# Binder variants against a Streptomyces pyridoxamine 5'-phosphate oxidase family protein

The target was a pyridoxamine 5'-phosphate oxidase family protein from Streptomyces.

Target sequence: MYRNDGFRELSRQECLRRLSQADVGRVVFTRDALPAVLPVNFLLDPDGAVLLRTSASSEMARAVDGAVVAFEGDEVDAAAHAGWSVVVTGLASVVTDSTDHDRLTRAGPRSWVAWPDEVFVRIEPELVTGRELLGGQTIYGLPLPS

Starting minibinder: HLLTREEERQVQLLLAIVAVSQLNPEAGDDFFRAAGVPLQQRRASRDLLRVAQDLDAEGLSGDQVKRDPRYLDAARVALNS

This is the structural model for those sequences.
Amino acid sequence: MYRNDGFRELSRQECLRRLSQADVGRVVFTRDALPAVLPVNFLLDPDGAVLLRTSASSEMARAVDGAVVAFEGDEVDAAAHAGWSVVVTGLASVVTDSTDHDRLTRAGPRSWVAWPDEVFVRIEPELVTGRELLGGQTIYGLPLPS
Amino acid sequence: HLLTREEERQVQLLLAIVAVSQLNPEAGDDFFRAAGVPLQQRRASRDLLRVAQDLDAEGLSGDQVKRDPRYLDAARVALNS
């Protein structure tokens, strides 16, 4: 169904493809009954799971293990009036298997911060939703509002 | 009295969607629709967030918020909407 708001809904596959082009997003999780939002580096596993690298001692790692979280990635080109936004929602867990940890240390998400006690968090892609801003046009050919 | 673990996970989902909607307001209704969250539940989930924020502003810790009757009532309204 088309909407006259200048956005196109993305399929699951399109969402994951867009996310694979980015390396930073925002994890949204519950900490002490309130949502918290942190920018994080990430990669997608081949099955679409979101992988984060963080510190084992972080409040985020403790709060997300066994909890439902969301992950949001986007890219906006304001000059072109184009962009996309994708949300992955699902159960998060701290990676505990040593073989998986070693694999992710070598080939997993990079981090802007060095973590002497690094740990990886996996977010299952149970719900994947996304939108694309149509560059400079709506479905009816009108400019998008700012 | 307190939320069960399953109820807590459902609240986590609702609050995550509300928080994501605040990050991207133009997509908020679409995210709720895609997650299968009815309009009444969306309103109740926003109300739950407001209650939690008000309790935090009153100085309650996260543990105190989770036990507060105002939070628990709002959470159950959101879960049953």

All structures and outcomes here were computed rather than measured, so any effect on binding is a prediction.

## Helix 2 and the target's charged patch

The first step put isoleucine in place of the binder's Asp30, and the modelled interface deteriorated. The aspartate had formed salt bridges with target Arg3 and Arg131, although it also lay near the target's acidic Asp5 and Glu9. The variant could not be placed reliably, but a hydrophobic side chain probably suited such charged surroundings poorly.

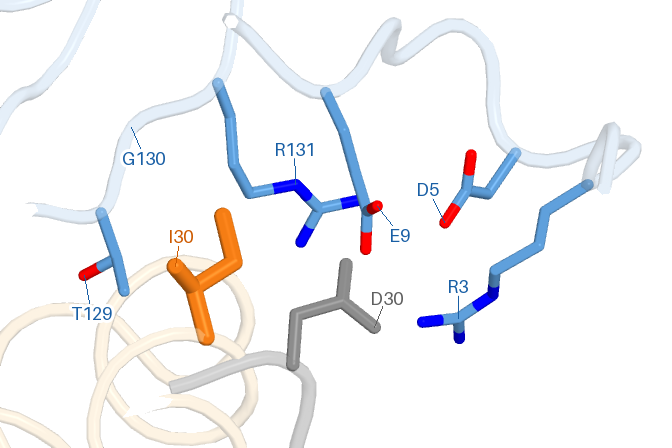
Isoleucine (orange) in place of Asp30 (gray), overlaid on the earlier pose, with target residues including Arg3, Asp5, Glu9 and Arg131 in blue. Dashes in these pictures mark polar contacts in a single prediction; the discussion ignores those that don't recur across predictions.

## Around the target's Asp32–Ala33 loop

With leucine in place of Tyr71 in helix 5 of the starting design, the modelled interface deteriorated. The tyrosine had only grazed target Ala33, and the variant had no dependable pose, so the contacts did not explain the loss.

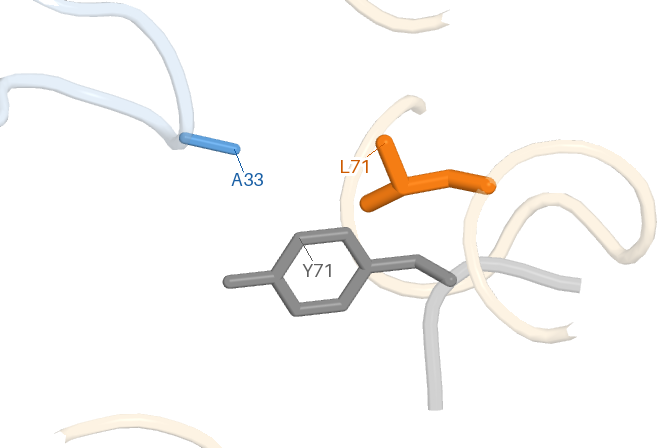
Leucine in place of Tyr71, beside target Ala33.

Tryptophan in place of Leu15, in helix 1, also made the modelled interface deteriorate. The leucine had lain just within reach of target Thr30, Ala33 and Pro35. The largest side chain may have been too much for that space, although the variant's position was too uncertain to show a clash.

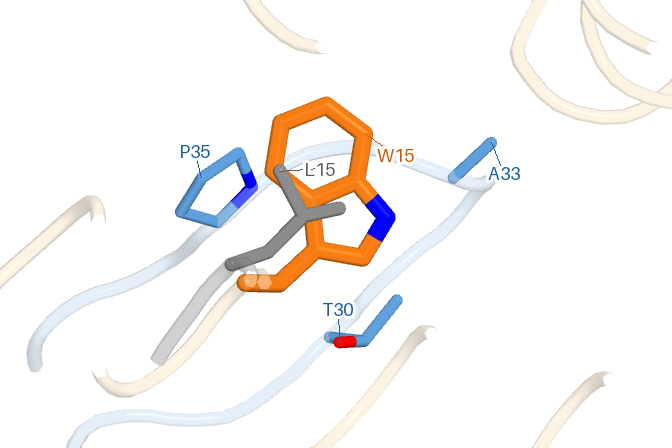
Tryptophan in place of Leu15, with target Thr30, Ala33 and Pro35.

The next step put arginine in place of Asp56 in helix 3, and the modelled interface improved greatly. The aspartate had rested against target Leu34. Arginine kept that contact and reached target Asp32, packing against it, forming a salt bridge and donating a hydrogen bond to its backbone. A long, positive side chain apparently suited this acidic loop much better than a short, negative one. This variant became the best design so far.

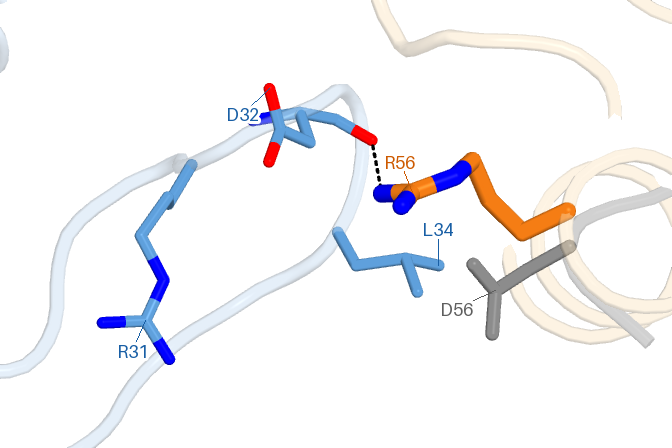
Arginine in place of Asp56, with target Arg31, Asp32 and Leu34.

When that design received tyrosine in place of Gln53, one helical turn away, the modelled interface deteriorated sharply. Glutamine had packed against target Leu34, whereas tyrosine hardly met it. The rigid ring probably could not lie where the flexible side chain had, so a larger residue gave less contact.

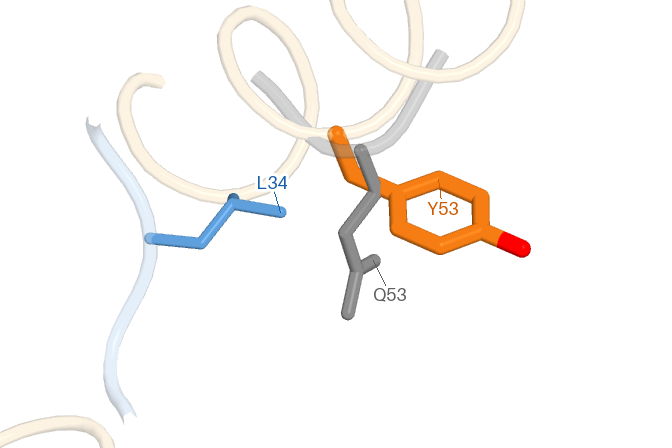
Tyrosine in place of Gln53, beside target Leu34.

Isoleucine in place of Gly62, in helix 4, caused a large deterioration in the modelled interface. The glycine had skimmed target Asp32 and Ala33, and no trustworthy pose emerged for the variant. Having no side chain, glycine may have left room for the target's loop or allowed a backbone shape that isoleucine resists.

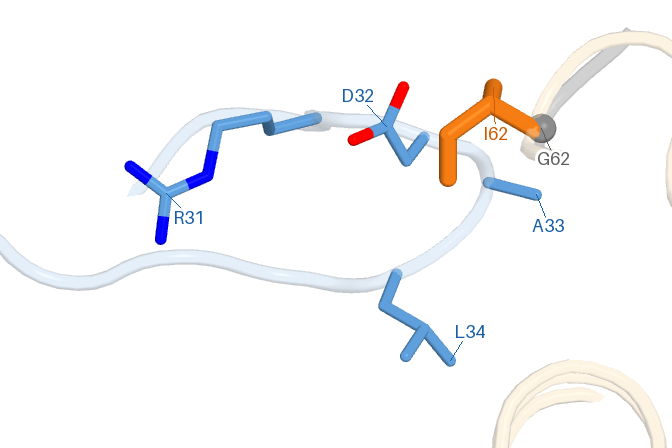
Isoleucine in place of Gly62, overlaid on the earlier pose, with target Arg31 through Leu34.

## The target's strands and the adjoining loop

With valine in place of Ala16 in helix 1, the modelled interface improved. Alanine had scarcely reached target Val28 and Ala70, while valine packed against both and against target Phe29 and Val69. Its extra methyl groups seemed to fill a gap over these hydrophobic strands. The change was kept, so the best design so far carried Val16 and Arg56.

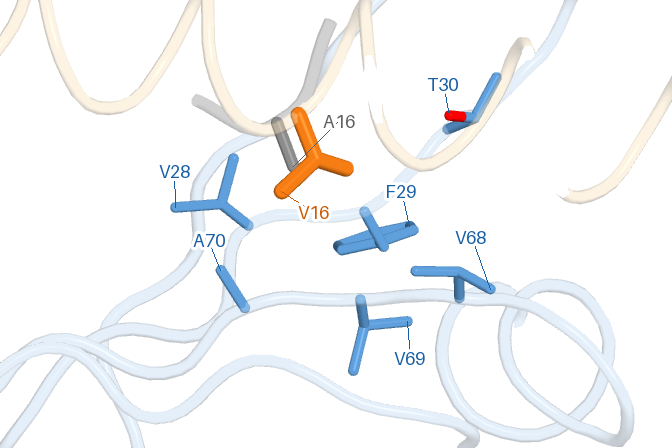
Valine in place of Ala16, with target residues including Val28, Phe29, Val69 and Ala70.

Back in helix 3, phenylalanine in place of Arg56 made the modelled interface deteriorate steeply. The ring still lay against target Leu34, but the packing and salt bridge with target Asp32 were gone. New packing between binder Tyr71 and target Ala33 did not compensate. Since aspartate, arginine and phenylalanine all touched Leu34, pairing with Asp32 was the likely source of arginine's advantage.

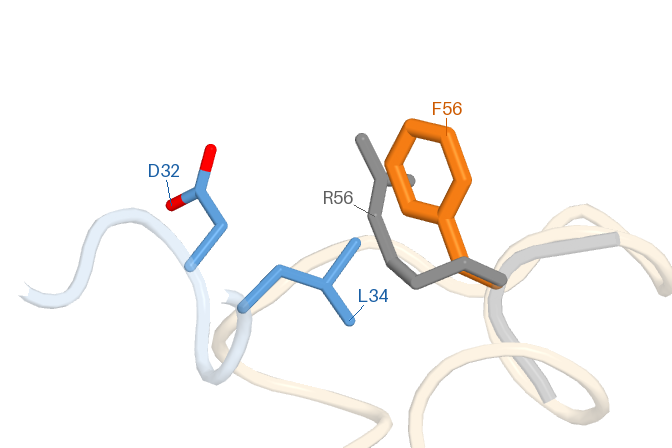
Phenylalanine in place of Arg56, with target Asp32 and Leu34.

Phenylalanine in place of Leu15 left the modelled interface about the same. The ring packed against target Pro35, which leucine had only brushed, but binder Val16 lost its contact with target Phe29. Gain and loss may have cancelled, and Leu15 stayed. The position seemed to accept a smaller ring than tryptophan's, though the two were tried in different designs.

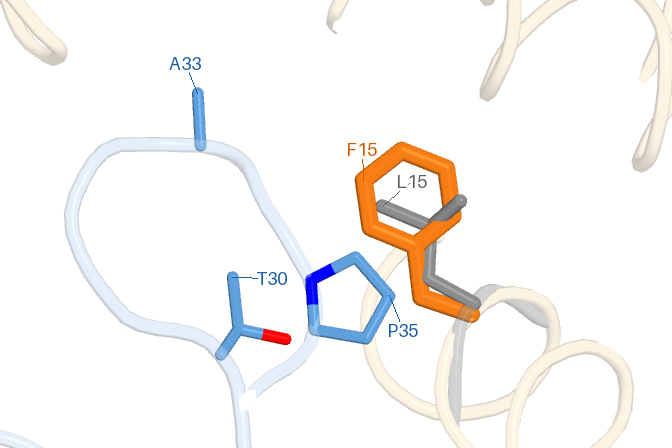
Phenylalanine in place of Leu15, with target Thr30, Ala33 and Pro35.

## Helix 2 beside the target's arginines

The following step put glutamate in place of Asp30, and the modelled interface held roughly steady. In the best design so far, aspartate formed a salt bridge with target Arg3 while sitting near the like charge of target Glu9. Glutamate did neither and leaned on target Arg131 instead. Together with the isoleucine result, this suggested that an acidic or polar character mattered more than any particular salt bridge. Asp30 was retained.

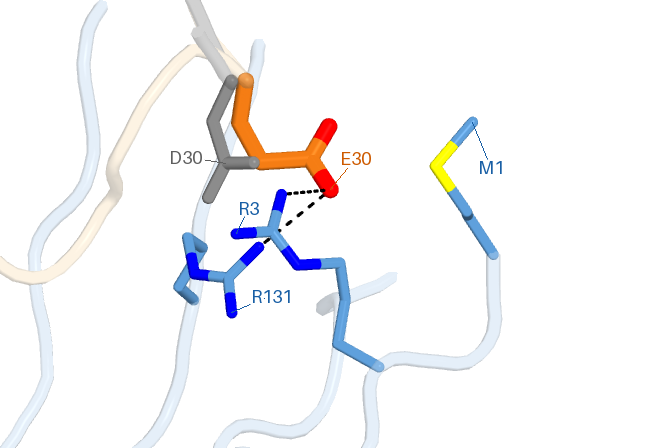
Glutamate in place of Asp30, with target Met1, Arg3 and Arg131.

## Along helix 1 and the loop after it

With tryptophan in place of Gln12, the modelled interface deteriorated severely. Glutamine had packed against target Ala67 and made a hydrogen bond to the backbone of target Val68. The variant's placement was unreliable, but a bulky ring probably could not reproduce the fit of a slim amide against the strand.

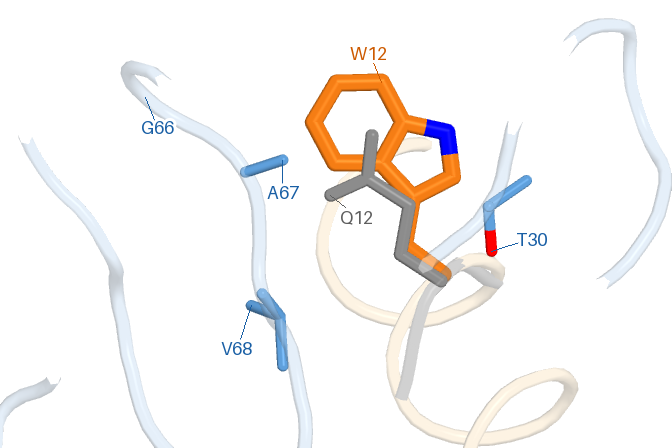
Tryptophan in place of Gln12, with target Thr30, Gly66, Ala67 and Val68.

Alanine in place of Val20 led the modelled interface to deteriorate. Valine had sat against target Val28 and Val87, whereas alanine kept no consistent contact. A lone methyl group was presumably too short to reach this hydrophobic surface, much as at binder position 16.

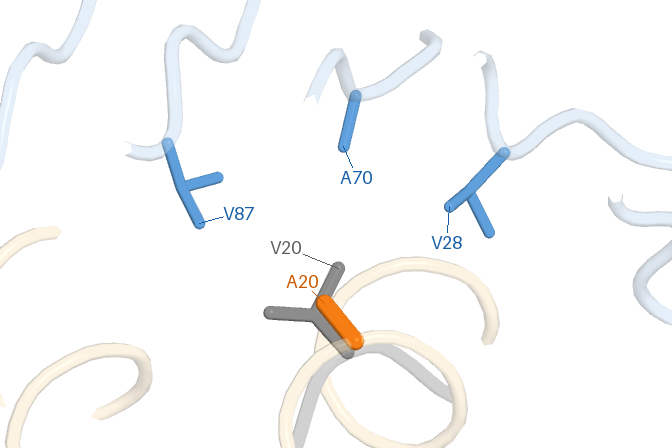
Alanine in place of Val20, with target Val28, Ala70 and Val87.

In the loop after helix 1, aspartate went in place of Asn24, and the modelled interface deteriorated. Asparagine had made glancing contact with target Ser85 and Arg131, and aspartate kept only the touch on Ser85. Such faint contacts did not account for the result, but an acid placed near an arginine did not automatically yield a salt bridge.

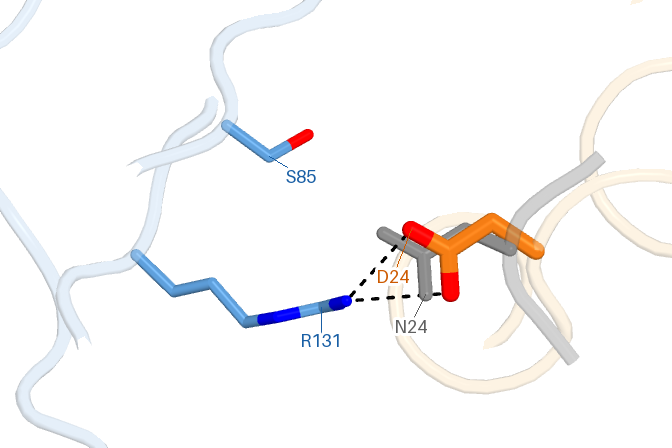
Aspartate in place of Asn24, with target Ser85 and Arg131.

Arginine in place of Gln12 brought a large deterioration of the modelled interface. The residue gave up target Ala67 and Val68, instead packing against target Thr30 and hydrogen bonding to it through its own backbone. Binder Arg9 also lost its hydrogen bond to the backbone of target Gly66. Both replacements for Gln12 were larger, which suggested that glutamine's size and bonding geometry helped seat the helix.

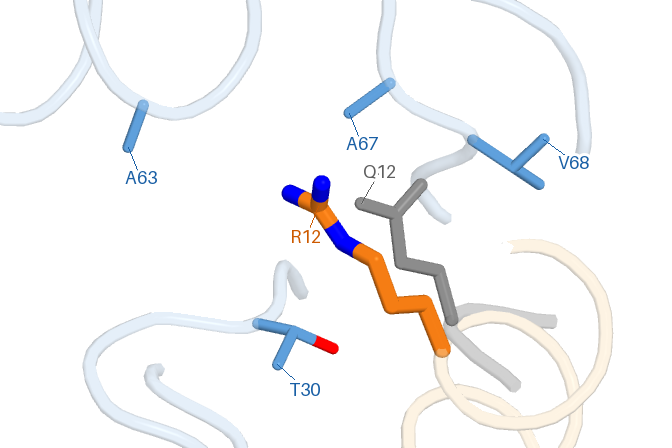
Arginine in place of Gln12, with target Thr30, Ala63, Ala67 and Val68.

One turn earlier, with glutamate in place of Arg9, the modelled interface deteriorated greatly. Arginine had bonded to the backbone of target Gly66 and stretched across target Val68 and Leu91, while glutamate only just reached Val68. Glutamate is shorter and cannot donate a hydrogen bond to a backbone carbonyl, which likely explained the loss.

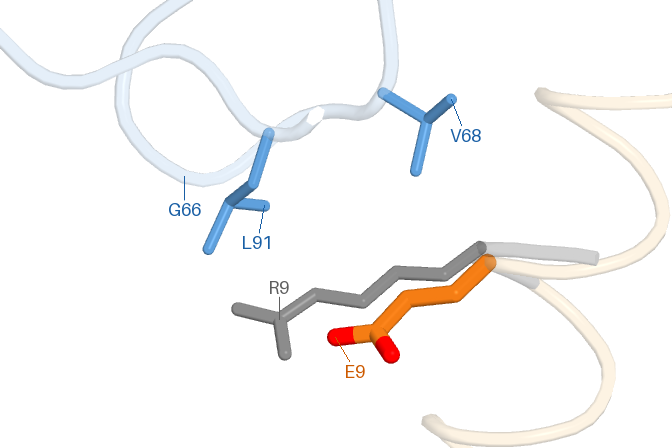
Glutamate in place of Arg9, with target Gly66, Val68 and Leu91.

Leucine in place of Glu26, in the loop before helix 2, left the modelled interface essentially unchanged. Glutamate had been at the edge of contact with target Phe7 and Arg131. Leucine packed against Phe7, as suits a hydrophobic residue, and its backbone formed a hydrogen bond to Arg131. Why these contacts brought no benefit was unclear, and the change was not kept.

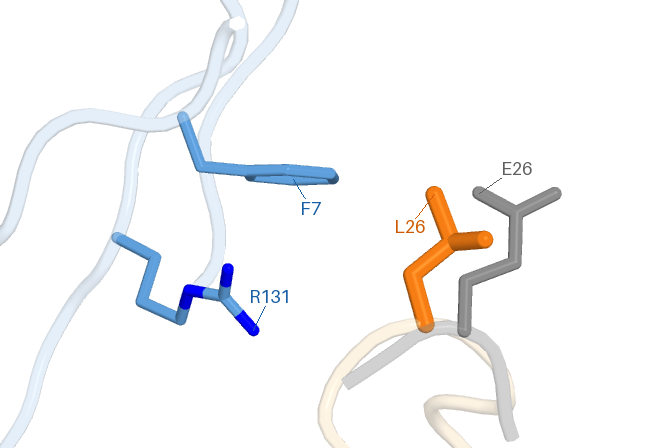
Leucine in place of Glu26, with target Phe7 and Arg131.

## The whole interface

The best design in the series carried valine in place of Ala16 and arginine in place of Asp56. Its modelled interface was greatly improved over the start and was predicted with confidence.

Final sequence: HLLTREEERQVQLLLVIVAVSQLNPEAGDDFFRAAGVPLQQRRASRDLLRVAQDLRAEGLSGDQVKRDPRYLDAARVALNS

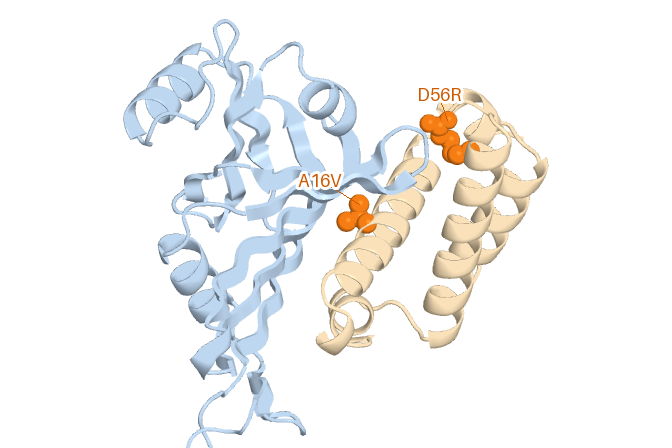
The final complex, with the target pale blue, the binder pale orange and the changed side chains, Val16 and Arg56, as orange spheres.

The predictions favored a binder that engaged both the target's strands and its Asp32–Ala33 loop. On helix 1, they preferred valines at positions 16 and 20, large enough to reach the hydrophobic surface around target Val28, along with Arg9 and Gln12 to hydrogen bond with the target's backbone. On helix 3, they preferred a flexible Gln53 against target Leu34 and a long, positive Arg56 paired with target Asp32. Either acidic residue served at binder position 30, and phenylalanine at 15 or leucine at 26 was tolerated without gain.

The predictions most strongly disfavored bulkier residues at binder positions 12, 53 and 62, and the loss of arginine at 9 or 56. They also counted against tryptophan at 15, alanine at 16 or 20, aspartate at 24, isoleucine at 30 and leucine at 71.